Biochemist: How does this 90-residue minibinder sit on its target, a bacterial DUF952 domain-containing protein?

Target: MFHIAQAARFEAAGRSGIYEPELYPLEGFIHCSFIEQVVPVANRLFKGQRNLVLLEFECAQLEAPVKLENLEGGEGLFPHLYGVLPVSAISTVHEFDCDTHGEFSLPAALSR

Starting binder: NSLSASTLEQLIRVIRIMIRRARESGNPEENRRKLFLLLEYLSSFADESQREILEKIRREAEKYPMSRETLVRLFEQLIEIVERMLAAAQ

Structure prediction before any mutation:
Amino acid sequence: MFHIAQAARFEAAGRSGIYEPELYPLEGFIHCSFIEQVVPVANRLFKGQRNLVLLEFECAQLEAPVKLENLEGGEGLFPHLYGVLPVSAISTVHEFDCDTHGEFSLPAALSR
Amino acid sequence: NSLSASTLEQLIRVIRIMIRRARESGNPEENRRKLFLLLEYLSSFADESQREILEKIRREAEKYPMSRETLVRLFEQLIEIVERMLAAAQ
């Protein structure tokens, strides 16, 4: 399971051991993605943004519940983590950069 | 203390979710609670004129019971404030 994070927020989590996005206090959950949802989400919501990382983690490492929800009214269900993300649950931190047109693609380690 | 353009874009996404939930007859008490959380968050970053608008919204939100239509309208006023913040930050 994946989450698109600001690099600075993830670096701060390295000191505390806990990751939460900036708006977590308002939402009460973390927006996550299955691998096939990552690029569509990135191009829809993060187009042209820099200083991002893609966090990879396993649901089995989490105590907080994950709910599949459609909160935005589009197609499909997205995993939402109703709690903070322990840094110990993150298996891989991928570099996540857009091209010169601001469009994202999967990191090479995740591409086929 | 101002919010970055990136954070303001994410905040607009958050408020759109709140508006959709308010329109689709989600739990009224939960939606009202989210409205107050949003008001408190924005108050930390608002300028003087924005604070006056936020206080008017807060006073209206404190009147109970609140209709679904009123709740949606208050969220729509808040997203307009954030959209103006984003325009100024670009």

Structural biologist: Mostly through helix 1, which runs past target Gln49, Phe46, Leu23 and Leu71. From helix 2, binder Lys34 and Tyr41 reach the target stretch from Leu23 to Glu27. Every structure and outcome here is a computed prediction, untested by experiment. Each round builds on the best design so far, the template.

Biochemist: What does S6A+L42I do to predicted affinity?

Structural biologist: Binder Ser6, in helix 1, hydrogen-bonds to target Gln6 and Gln49; binder Leu42, in helix 2, makes no lasting contact. Predicted affinity hardly changes, so the template stays. Ala6 loses those bonds, and Ile42 remains off the interface.

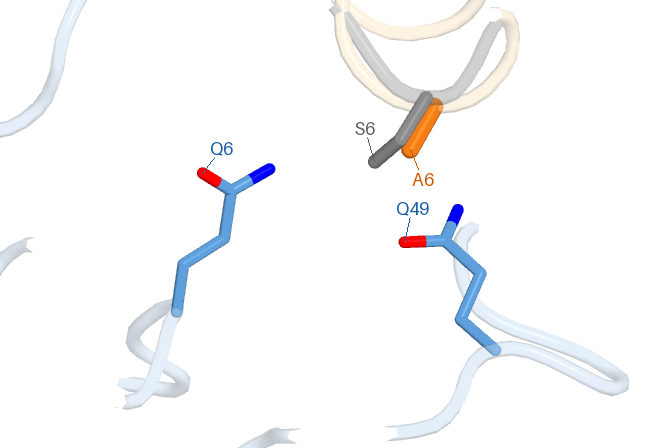
S6A beside target Gln6 and Gln49, with the old side chain gray, the new one orange and target residues blue. Dashes in these pictures mark polar contacts in a single prediction; the text counts only contacts that most of the models share.

Biochemist: Is the target expected to be held less tightly after K34M?

Structural biologist: Lys34 hydrogen-bonds to the backbone of target Leu26 and Glu27. Yes, far less tightly, by prediction. No reliable binding arrangement emerges, perhaps because methionine's side chain cannot donate hydrogen bonds to backbone carbonyls.

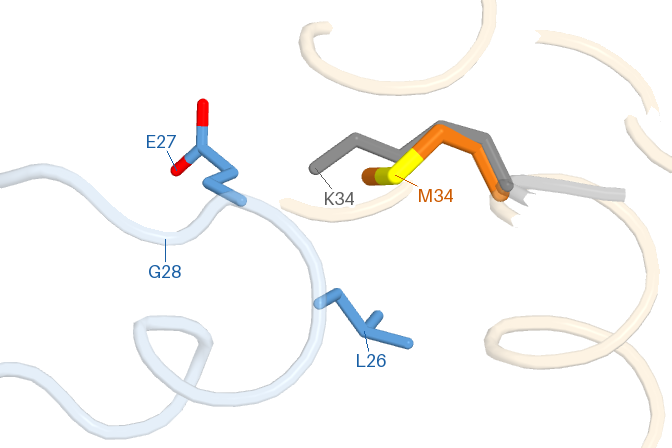
K34M overlaid on the earlier pose, with target Leu26, Glu27 and Gly28.

Biochemist: After T7E+R13Q, how well is it predicted to bind?

Structural biologist: In helix 1, Thr7 hydrogen-bonds to target Glu22, while Arg13 bonds to target His31, touches Leu45 and forms a salt bridge with Glu72. Predicted binding is better, making this the template. Glu7 only grazes target Gln49; Gln13 bonds to target Arg44 and rests against Glu72. Binder Ser6 and Gln10 gain bonds to the target backbone, though some packing elsewhere is lost. Removing a positive charge near target Arg44 may help, but neither swap is isolated.

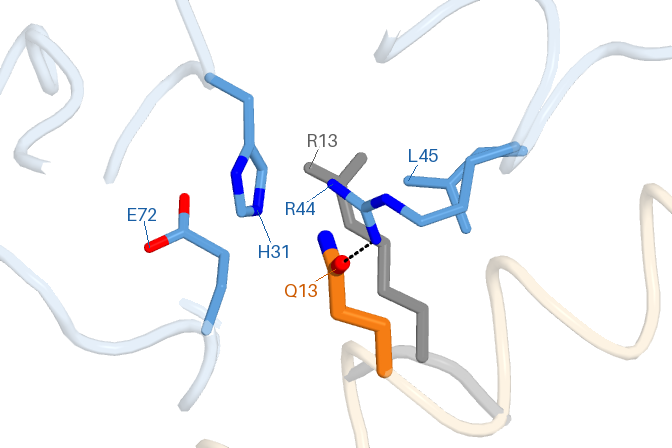
R13Q with target His31, Arg44, Leu45 and Glu72.

Biochemist: Does K34Y leave modelled binding intact?

Structural biologist: Lys34 now lies against target Leu26. No, modelled binding suffers badly. The binder finds no convincing placement; a rigid ring may fit poorly where a flexible, charged chain sits.

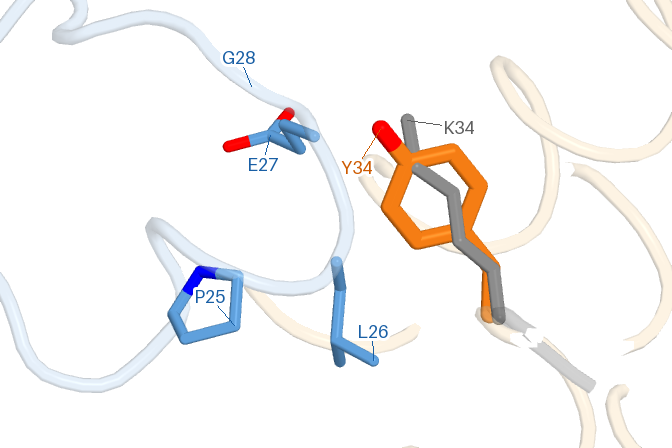
K34Y overlaid on the earlier pose, with target Pro25 through Gly28.

Biochemist: How does S6A alone affect computed affinity?

Structural biologist: Ser6 now touches target Phe46 and hydrogen-bonds to target Gln49 and the Lys47 backbone. Predicted affinity drops sharply. Ala6 keeps only packing against Gln49. The hydroxyl apparently matters more here than in the starting design, although L42I complicates that comparison.

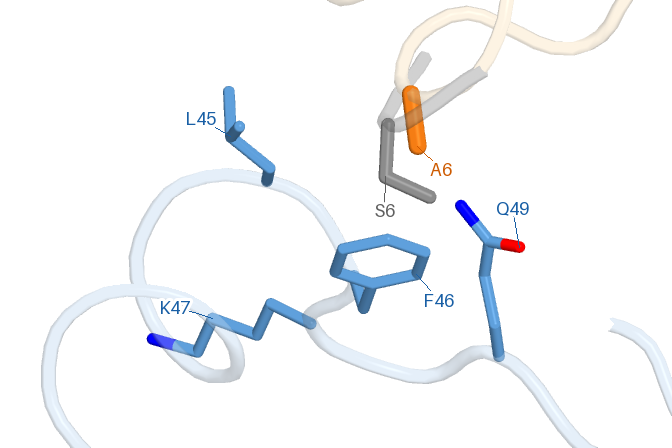
S6A with target Leu45, Phe46, Lys47 and Gln49.

Biochemist: Is K34M+Y41H expected to loosen the grip?

Structural biologist: Lys34 contacts target Leu26, and Tyr41 lies on target Glu22 and Leu23. Yes, the predicted grip is much weaker. There is no dependable pose to inspect. K34M's earlier showing suggests it could suffice, leaving histidine's part unknown.

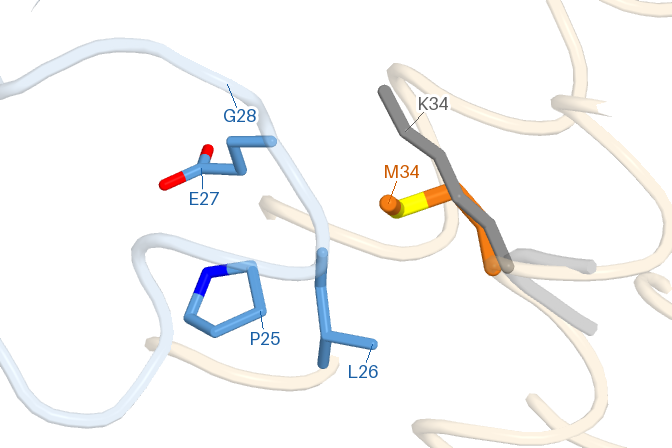
K34M overlaid on the earlier pose, with target Pro25 through Gly28.

Biochemist: How well is it predicted to bind with E9P+Y41S?

Structural biologist: Glu9, in helix 1, skims target Arg44 and Leu45, while Tyr41 covers target Glu22 and Leu23. It is expected to bind far less well. Pro9 brushes Leu45, Ser41 loses contact, and binder Ser6 loses its hydrogen bonds, although the binder's N-terminus gains bonds to target Arg9 and Glu22. Proline may distort the helix, and serine cannot replace a ring's packing; either could be responsible.

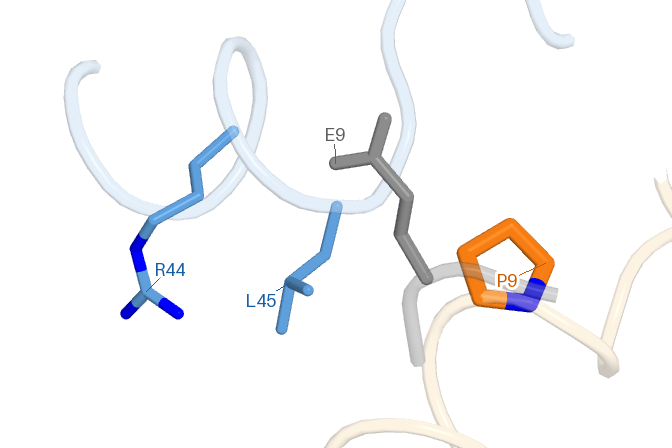
E9P with target Arg44 and Leu45.

Biochemist: Is modelled binding preserved with V14A?

Structural biologist: Val14, in helix 1, sits against target Leu23, Leu26 and Glu27. Yes, and predicted binding improves, so this becomes the template. Ala14 touches only Glu27, but new hydrogen bonds link binder Ser6 to the target's Leu45 backbone, binder Lys34 to its Pro25 backbone, and binder Tyr41 to its Glu22. The smaller side chain may let both helices settle more favorably.

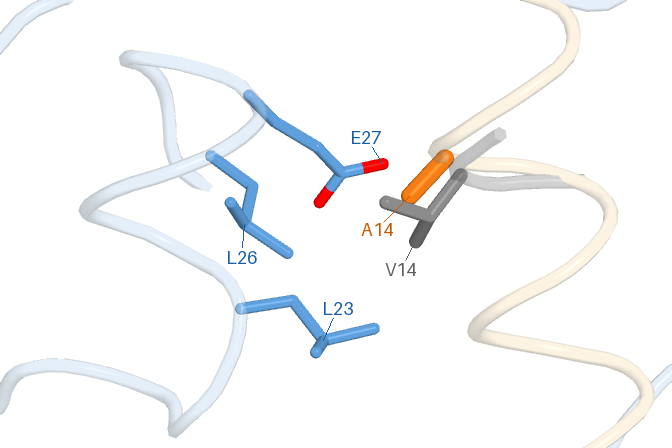
V14A with target Leu23, Leu26 and Glu27.

Biochemist: What is the effect of R21I+F36L on computed affinity?

Structural biologist: Arg21, in helix 1, bonds to the target's Glu27 backbone and touches its Phe29; binder Phe36, in helix 2, has no stable contact. No clear effect is predicted, and the template stays. Neither replacement engages the target, and binder Lys34 loses its backbone bond, so those interactions seem dispensable here.

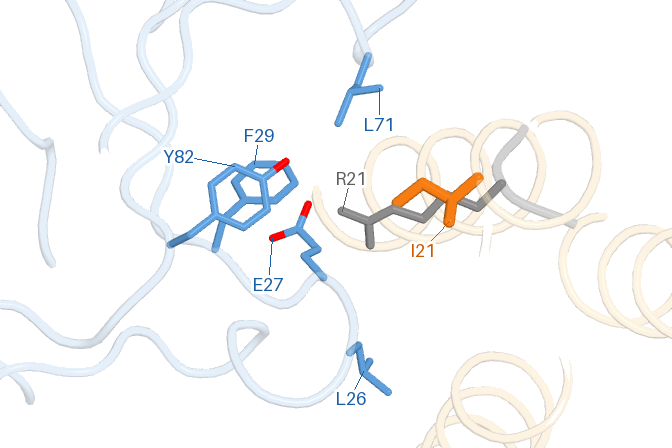
R21I with target Leu26, Glu27, Phe29, Leu71 and Tyr82.

Biochemist: Will modelled binding be less tight after L11N+R20T?

Structural biologist: In helix 1, Leu11 just brushes target Leu23 and Leu26, and Arg20 bonds to the backbone of target Asn70. Yes, much less tight in the prediction. The binder docks differently, with Asn11 on target Leu77 and Thr20 out of contact. This round cannot separate the swaps.

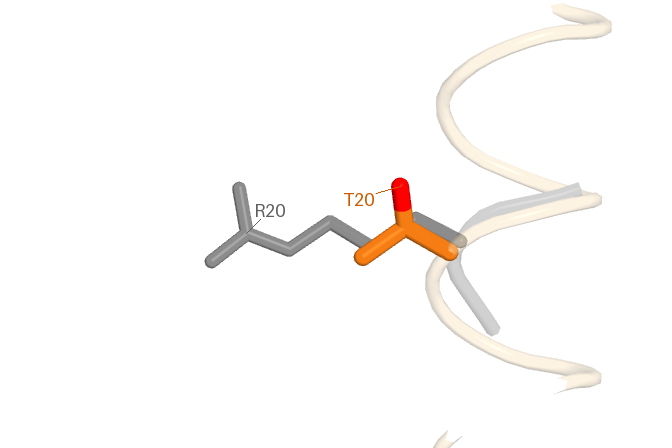
R20T, with the old binder overlaid on the new pose and no target residue near enough to draw.

Biochemist: How well is it expected to bind after L39A?

Structural biologist: Leu39, in helix 2, has no persistent target contact. Computed binding is far poorer, with no reliable placement. Interface contacts don't explain that; the leucine may support the binder's own fold.

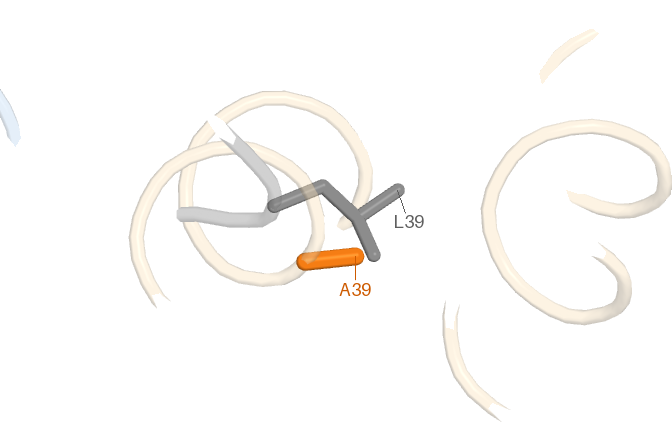
L39A, with no target residue near enough to draw.

Biochemist: Does M18L+T70E leave computed binding intact?

Structural biologist: Met18, in helix 1, rests on target Leu26; binder Thr70, in helix 4, is off the interface. Yes, predicted binding is essentially untouched, and neither swap is kept. Leu18 makes the same hydrophobic contact, and Glu70 stays uninvolved.

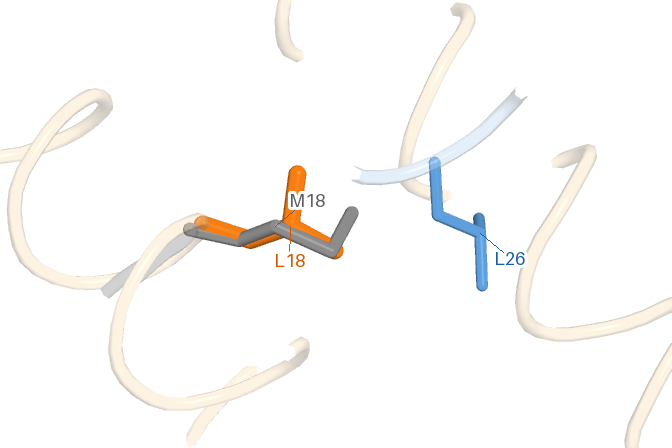
M18L with target Leu26.

Biochemist: What does L11N alone do to modelled affinity?

Structural biologist: Leu11 has only its glancing contacts with target Leu23 and Leu26. Predicted affinity falls steeply, even without R20T. Asn11 still grazes Leu23, but binder Ser6 and Lys34 lose their bonds to the target backbone. Leucine's hydrophobic bulk may help position the helices.

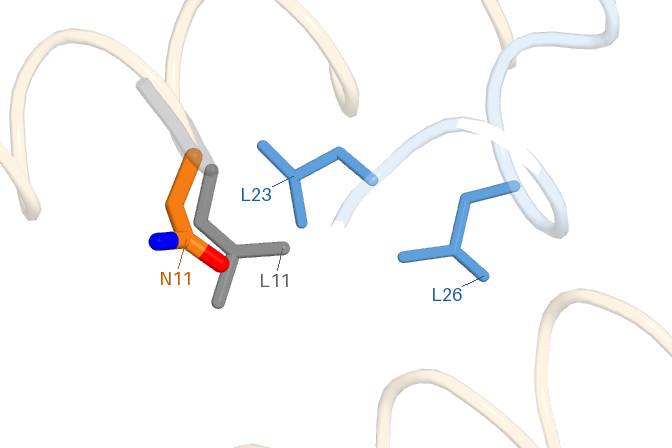
L11N with target Leu23 and Leu26.

Biochemist: Is the target predicted to be bound less tightly after A14I+K34M?

Structural biologist: Ala14 touches target Glu27; Lys34 bonds to the target's Pro25 backbone and lies on its Leu26. Yes, far less tightly, as modelled. The binder relocates, putting Ile14 on target Phe34 and Leu77, and Met34 on target Cys59. Crowding at position 14 and losing the lysine are both plausible causes.

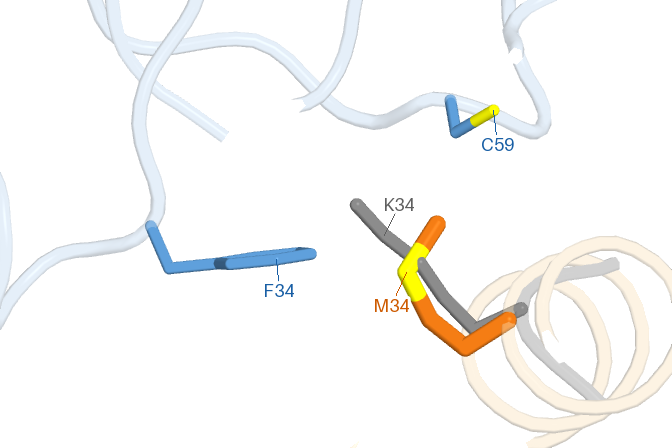
K34M with target Phe34 and Cys59, the old binder overlaid on the new pose.

Biochemist: After E9R+M18L, how well is it expected to bind?

Structural biologist: Glu9 lightly contacts target Arg44 and Leu45, and Met18 meets target Leu26. It is predicted to bind better, and becomes the template. Binder Arg9 lies against Leu45, and Leu18 keeps the Leu26 contact. Binder Ser4 gains a hydrogen bond to target Gln49, while binder Gln10 loses its bond to the target's Leu45 backbone. Since M18L is neutral alongside T70E, arginine's long chain is the likelier contributor, though it is never tried alone.

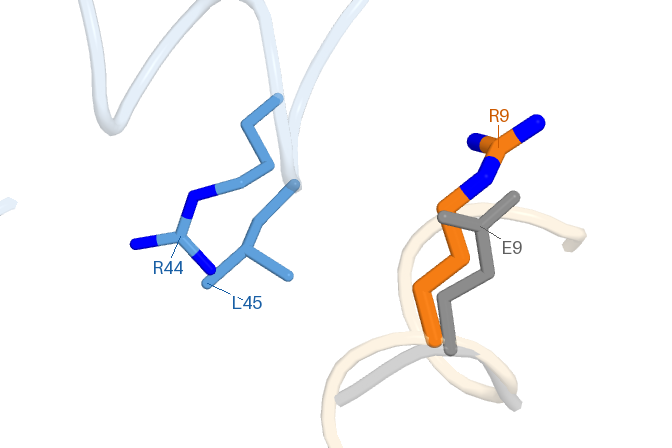
E9R with target Arg44 and Leu45.

Biochemist: Is modelled binding preserved with S4A?

Structural biologist: Ser4, in the loop before helix 1, makes that bond to target Gln49. Yes, predicted binding is about the same, so the template stays. Ala4 loses the contact, suggesting the bond adds little.

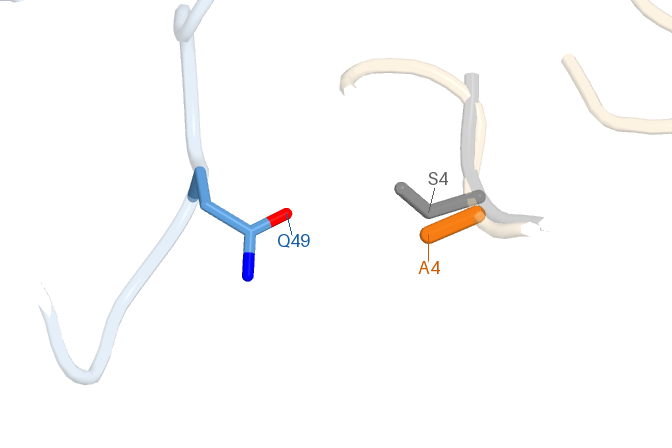
S4A with target Gln49.

Biochemist: Which design comes out best?

Structural biologist: The one carrying T7E+E9R+R13Q+V14A+M18L. Its predicted binding is far better than at the start, and its interface is modelled confidently, although binder Glu7 sits near the like-charged target Glu22.

Its sequence: NSLSASELRQLIQAIRILIRRARESGNPEENRRKLFLLLEYLSSFADESQREILEKIRREAEKYPMSRETLVRLFEQLIEIVERMLAAAQ

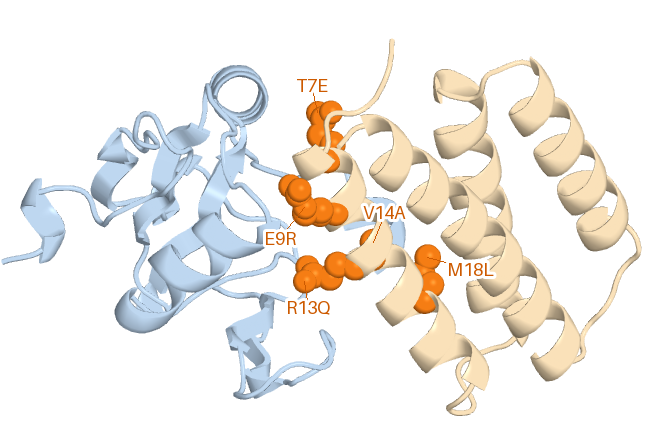
The whole final complex, with the target pale blue, the binder pale orange and side chains changed from the start as orange spheres.

Biochemist: So what does this target want from a binder?

Structural biologist: Along binder helix 1, the predictions favor a serine at 6 to bond with the target backbone, a hydrophobic leucine at 11 and a small alanine at 14. Binder Arg9 against target Leu45 and binder Gln13 bonding to target Arg44 also fit, though each arrives with another swap. Methionine or leucine at 18 covers target Leu26, and binder Ile17 covers target Phe29 and Leu71.

On helix 2, they favor lysine at 34 beside target Pro25 and Leu26, leucine at 39, presumably for the fold, and, less certainly, tyrosine at 41 over target Glu22 and Leu23. Binder positions 4 and 21 look tolerant. The predictions argue against methionine or tyrosine at 34, asparagine at 11, and alanine at 39 or, once Ser6 engages the backbone, at 6. Proline at 9 and isoleucine at 14 are suspect too, though only from paired swaps.